Target, an EthD domain-containing protein: MSAQPENLPIYLFGLYRWAGTTPEEFRDHYLNKHVEIGKRIPGVAWYYTFLNREPQTGQEGAPRPDAFAVLCFESEEALREAPNSSAWADAMKDNIGFVSHFDTYSVHRVTLIPEQK

Starting minibinder: MLTDEEFDELDEIADRALEVSKDPDASIEERFRGMNIYHQIEAAQYALSKSPIRKRQSEAFLKKVLRENR

Backbone model:
């Protein structure tokens, strides 16, 4: 029973770029503008993003996410309140220009091999 | 390729999705689903005026939303 799901609420988002844009254009906007908006979301205990290292490069859009955003909230109440924040509204508005659609998953984190410090 | 009636239907779907996304009594899963649907419609409508390839992708997304939310 050493591998237990963590209790804090975690949401994982898969972000897809628009057709006609490159992975580099997506990453530039995402890392230089969008994440700064997302970092203002209240009640976040930790916030990671993962860039797809092997994105599709065609012009027809992304069949798989170009990035994953993972936010852990300090409590269920913090999670419930975060979508009502101005930072959240700003992030959703910013998405329109560079994200064609996104996946949303409610997840638990289970640590199998702890990070070494 | 989408009709005026289909765009009206999409507007109604987007309105309901946005309303659910703000509803404190809805589950968080339902609220995020509403956010996703709302985004897909609003972003696709924005993209219709941008470039031919974005327009094609947007039309496909809007048809999918109609199919899945009728």
């Amino acid at each position: 029973m050493s591998a237990q799901p963590e209790n804090l609420p975690i949401y994982l988002f898969g972000l897809y770029r628009w057709a006609g844009t490159t992975p580099e254009e997506f990453r530039d906007h995402y890392l230089n503008k969008h994440v700064e908006i997302g970092k203002r979301i209240p009640g976040v205990a930790w916030y990671y993003t993962f860039l797809n290292r092997e994105p599709q490069t065609g012009q027809e859009g992304a069949p798989r996410p170009d990035a994953f955003a993972v936010l852990c909230f300090e409590s269920e109440e913090a999670l419930r309140e975060a979508p009502n924040s101005s930072a959240w509204a700003d992030a959703m508005k910013d998405n329109i220009g560079f994200v064609s659609h996104f996946d949303t998953y409610s997840v638990h984190r289970v640590t199998l091999i702890p990070e070494q410090k | 390729m989408l009709t005026d009636e289909e765009f009206d239907e999409l507007d109604e779907i987007a309105d309901r999705a946005l309303e659910v996304s703000k509803d404190p009594d809805a589950s968080i899963e339902e609220r995020f689903r509403g956010m996703n649907i709302y985004h897909q419609i609003e972003a696709a409508q924005y993209a219709l005026s941008k470039s031919p390839i974005r327009k094609r992708q947007s039309e496909a997304f809007l048809k999918k939303v109609l199919r899945e939310n009728r």

Binder helix 2 lies across a largely hydrophobic stretch of the target. Its I28, F32 and M35 cover a patch that includes target Y11, L79 and W88, its N36 and H39 meet the target segment from N95 to T104, and its A43 and A47 face target W18. Binder helix 3 reaches the target loops around A19 and E60.

All structures and changes in binding here are computed, and none has been checked by experiment. Each mutant is compared with the baseline, the best design so far.

The A43L mutant should bind the target less tightly than the baseline. In helix 2, A43 fits its methyl group against target W18 and I96. Leucine probably needs more room than these neighbours allow, but the mutant yields no reliable model of the complex in which to check.

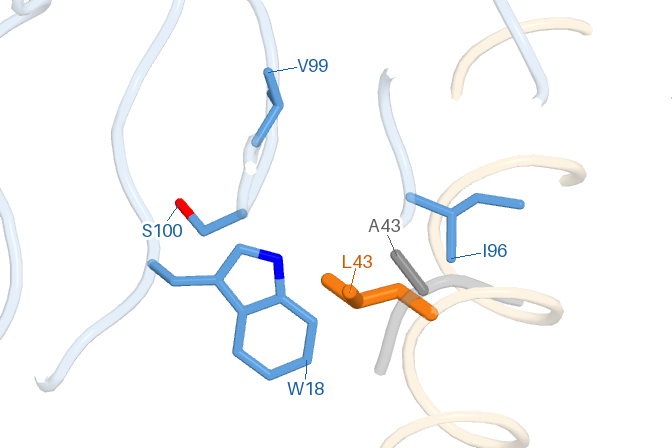
A43L near target W18, I96 and V99, with the old side chain gray, the new one orange and target residues blue. The close-ups each come from a single predicted structure, whose polar contacts are dashed; a bond that most other predictions lack is treated as absent in the text.

Y46H is worth a look, because it is predicted to leave binding where it is. Tyrosine and histidine both lean from helix 2 onto target I96, so the smaller, more polar ring seems an adequate stand-in. Binder R54 gains a hydrogen bond to target T21, while binder Q57 loses its packing against target A19.

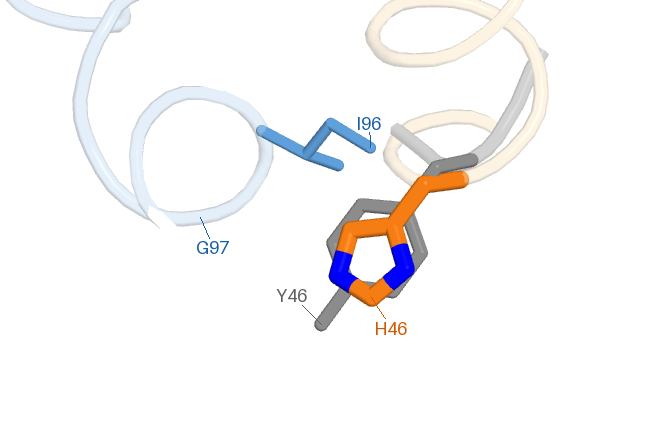
Y46H beside target I96 and G97.

Here is the call for I53S: predicted binding is flat. In helix 3, I53 touches target A19, Q59 and E60, whereas serine reaches only A19. The extra hydrophobic bulk apparently earns little against the polar Q59 and E60.

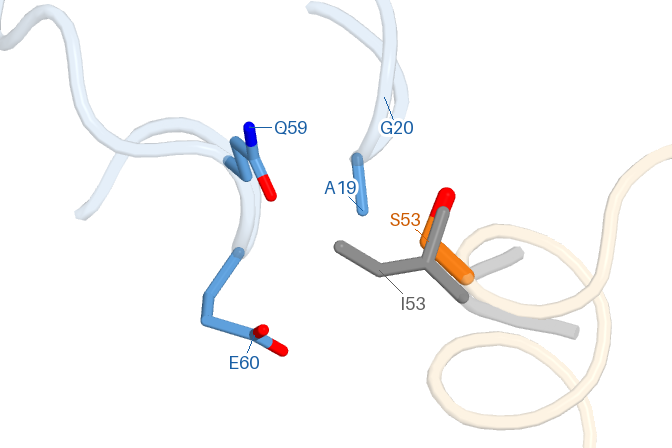
I53S with target A19, G20, Q59 and E60.

H39A likely makes a far poorer binder than the baseline. H39, in helix 2, nestles among target N95, I96, V99 and F102 and hydrogen-bonds to the V99 backbone. Alanine can neither fill that space nor make the bond, which may be why no dependable bound arrangement emerges.

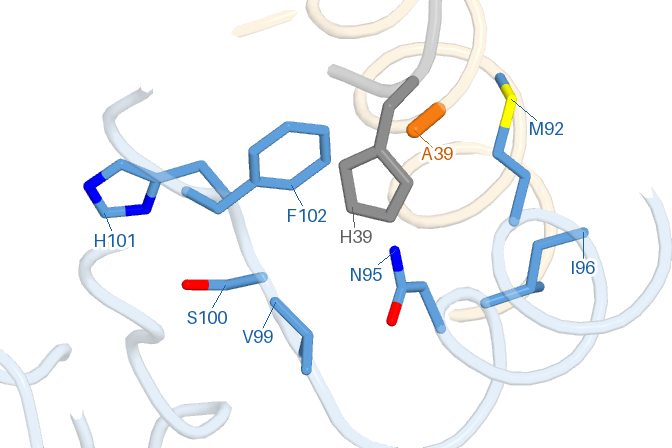
H39A among target N95, I96, V99 and F102.

The binder bearing Q57A is expected to stick to the target as well as the baseline. From helix 3, Q57 contacts target W18 and A19 and hydrogen-bonds to the A19 backbone, all of which alanine gives up. Farther away, binder F32 trades target F13 for Y105 and S106, and such adjustments may offset the loss.

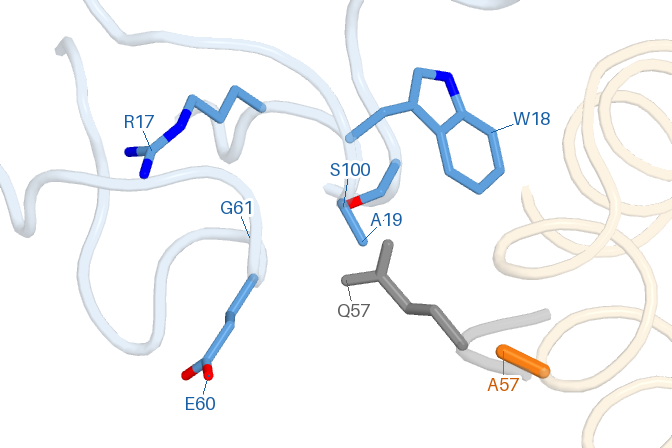
Q57A near target W18, A19 and E60.

For modelled binding, R56L is inconsequential. Leucine removes the salt bridge from helix 3 to target E60 and finds no lasting partner of its own. Charge pairs near solvent often contribute little, which could be the case here.

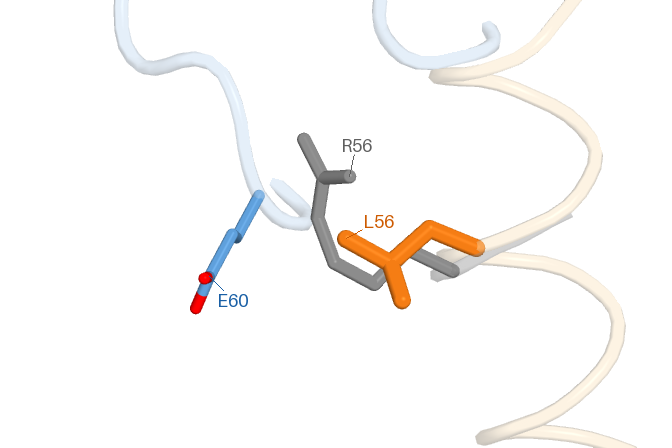
R56L opposite target E60.

The A44I mutant should hold the target less tightly than the baseline. Both residues only graze target W18, yet contacts shift along helix 2: binder I28 leaves target Y11, and binder R31 loses its hydrogen bond to target N84. The same losses accompany the neutral Q57A and R56L, so they do not explain the decline by themselves.

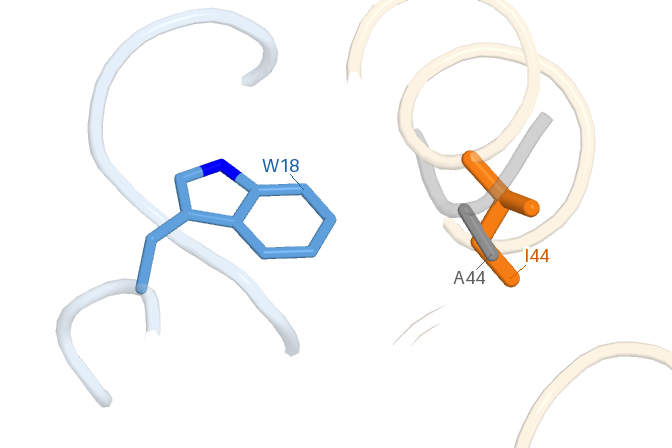
A44I next to target W18.

N36H is of interest because it does not move computed binding. Histidine preserves what asparagine does in helix 2, resting against target F102 and hydrogen-bonding to its backbone and to target T104. Either polar side chain appears able to serve this strand.

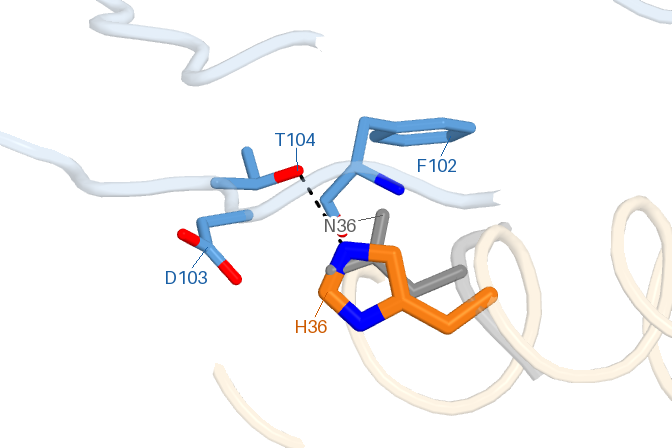
N36H along target F102, D103 and T104.

The call for R56H: predicted binding is level. The helix 3 salt bridge to target E60 disappears again, and histidine makes no persistent contact. This agrees with R56L in suggesting that the bridge is dispensable.

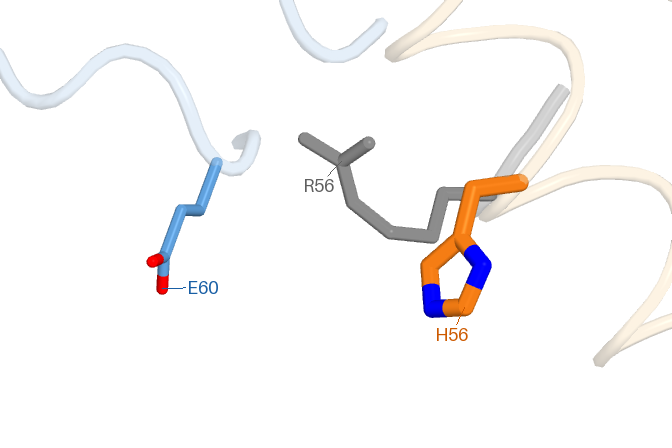
R56H with target E60.

With Q57H, the binder is likely on par with the baseline. Histidine drops the contacts with target W18 and A19, including the backbone hydrogen bond. As with alanine, the far end of the interface readjusts, perhaps in compensation, and binder F32 picks up target Y105 and S106. The baseline is still the starting sequence.

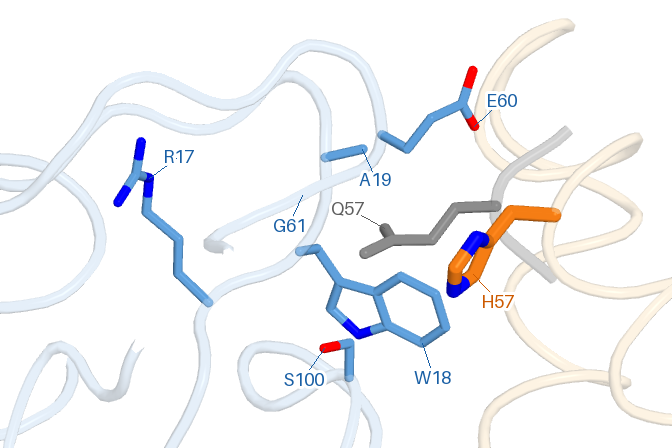
Q57H beside target W18, A19 and E60.

The binder bearing I53P is predicted to stick better than the baseline. Proline keeps the contact with target A19 and exchanges Q59 and E60 for G20. Since serine also sheds those two contacts without benefit, the gain may come from the ring's fit against the A19–G20 loop, or from a stiffer backbone near the start of helix 3. I53P joins the baseline.

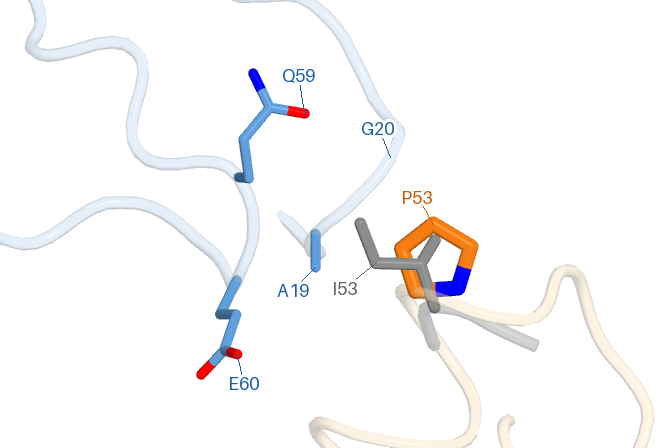
I53P near target A19, G20, Q59 and E60.

For computed binding, Y46I is beneficial. Tyrosine lies against target I96, but isoleucine hardly reaches it, and binder H39 also loses its packing with target V99. The contacts do not account for the improvement, though they suggest that no ring is needed here. The baseline becomes Y46I+I53P.

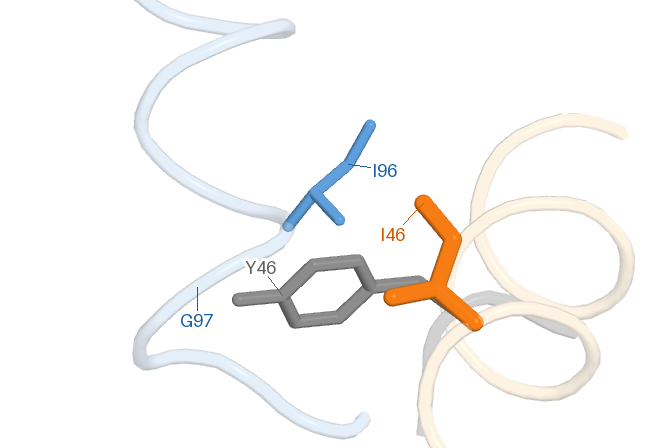
Y46I with target I96 and G97.

The R54Q mutant should bind about as well as the baseline. In this background, R54 of helix 3 lies against target W18 and hydrogen-bonds to the backbone of target G97. Glutamine keeps only the tryptophan contact, and binder F61 now reaches W18 as binder A43 leaves it. Neither the charge nor the bond seems essential, and R54 stays.

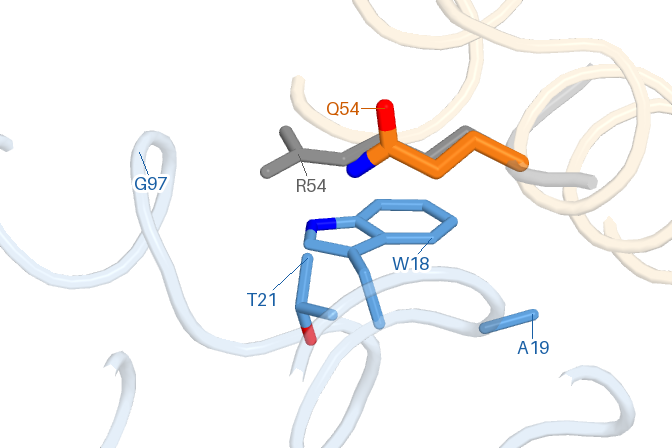
R54Q among target W18, A19, T21 and G97.

A44G is worth a look, because it improves predicted binding. Glycine, like alanine, only skims target W18, while binder H39 regains its packing with target V99 and binder N36 loses its hydrogen bond to target T104. Glycine usually costs helix stability, but the opposite result with isoleucine suggests that less bulk here lets helix 2 settle better. The baseline becomes A44G+Y46I+I53P.

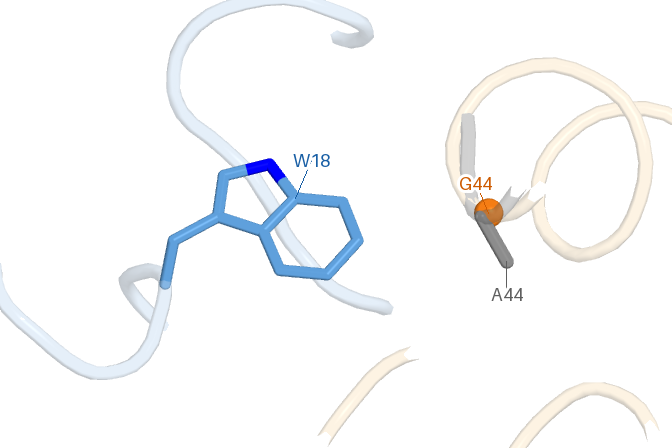
A44G beside target W18.

Here is the call for R56K: modelled binding is flat. Lysine retains the positive charge but does not sustain the salt bridge to target E60, and binder N36 loses its hydrogen bond to the target F102 backbone. Position 56 again looks tolerant, and the baseline keeps arginine.

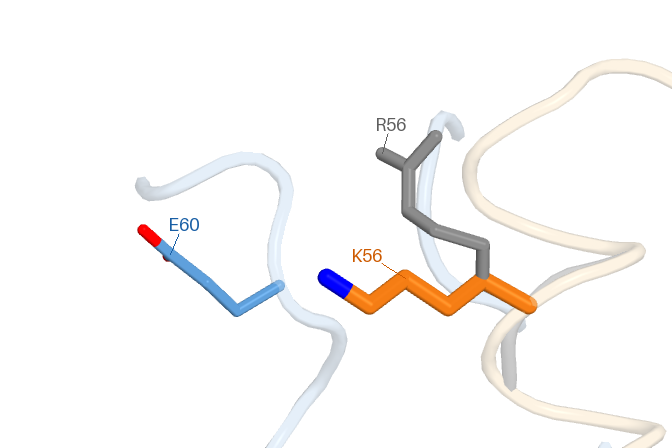
R56K near target E60.

H39K likely gives a much poorer binder than the baseline. As with alanine, the mutant cannot be placed on the target with confidence. Length and a hydrogen-bond donor are apparently not enough: the niche between target I96, V99 and F102 probably suits a compact ring better than a flexible, charged chain.

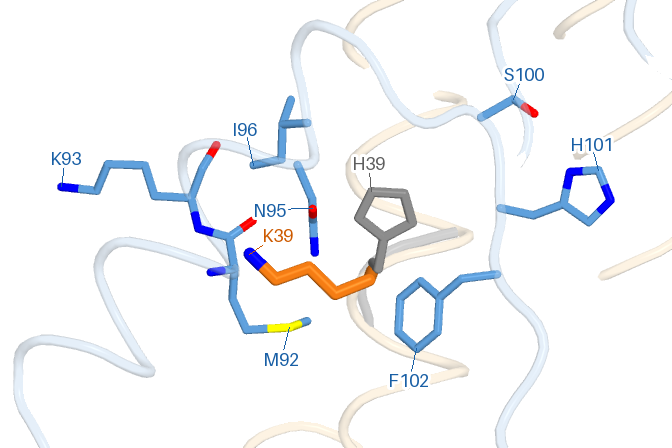
H39K laid onto the earlier design's pose, near target N95, I96 and F102.

The binder bearing A43I is expected to stick far worse than the baseline. Isoleucine keeps target W18 but loses I96. Binder R31 gives up its hydrogen bonds to target R80 and N84, and the bond to the target F102 backbone passes from binder N36 to Q40. Together with A43L, this suggests that a larger residue pushes helix 2 out of place.

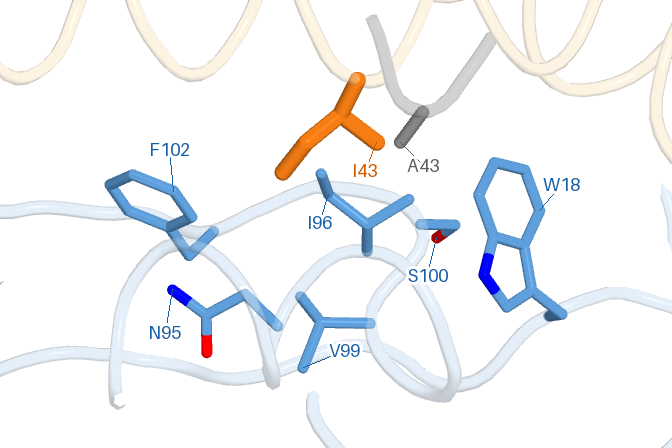
A43I among target W18, I96, V99 and F102.

For predicted binding, Q57N is very harmful. One methylene shorter, asparagine only brushes target W18, A19 and E60 and misses the A19 backbone hydrogen bond, while binder P53 comes away from target A19 and G20. Alanine and histidine lose that bond harmlessly in the starting sequence, so the cost may lie in dislodging the proline. The effects of side chain and background cannot be separated here, and Q57 stays.

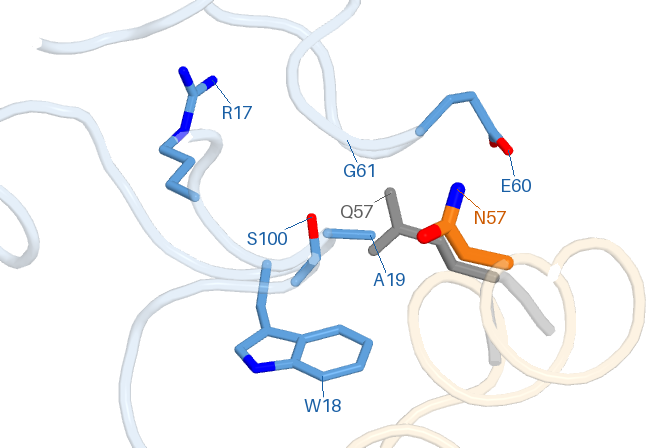
Q57N with target W18, A19 and E60.

The best design overall is A44G+Y46I+I53P, with a confidently modelled interface and far better predicted binding than the start: MLTDEEFDELDEIADRALEVSKDPDASIEERFRGMNIYHQIEAGQIALSKSPPRKRQSEAFLKKVLRENR

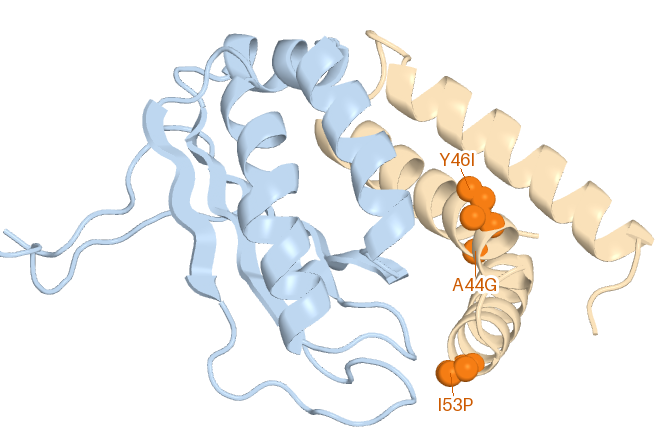
The final complex, with the target pale blue, the binder pale orange and the substituted positions A44G, Y46I and I53P as orange spheres.

The predictions favor a closely seated helix 2, with histidine at binder position 39 to fill the niche beside target I96 and F102 and bond to the V99 backbone. Facing target W18, they favor small residues: alanine at 43 and glycine at 44. Binder position 36 accepts asparagine or histidine, and 46 does better with isoleucine than with a ring. Binder I28, F32 and M35 supply hydrophobic contacts and R31 adds hydrogen bonds, though no mutant tests them.

In helix 3, the predictions favor proline at 53 against target A19 and G20, with glutamine retained at 57 alongside it, while the charges at 54 and 56 appear optional. The substitutions they argue against are replacing H39, adding bulk at 43 or 44, and shortening Q57 to asparagine once the proline is in place.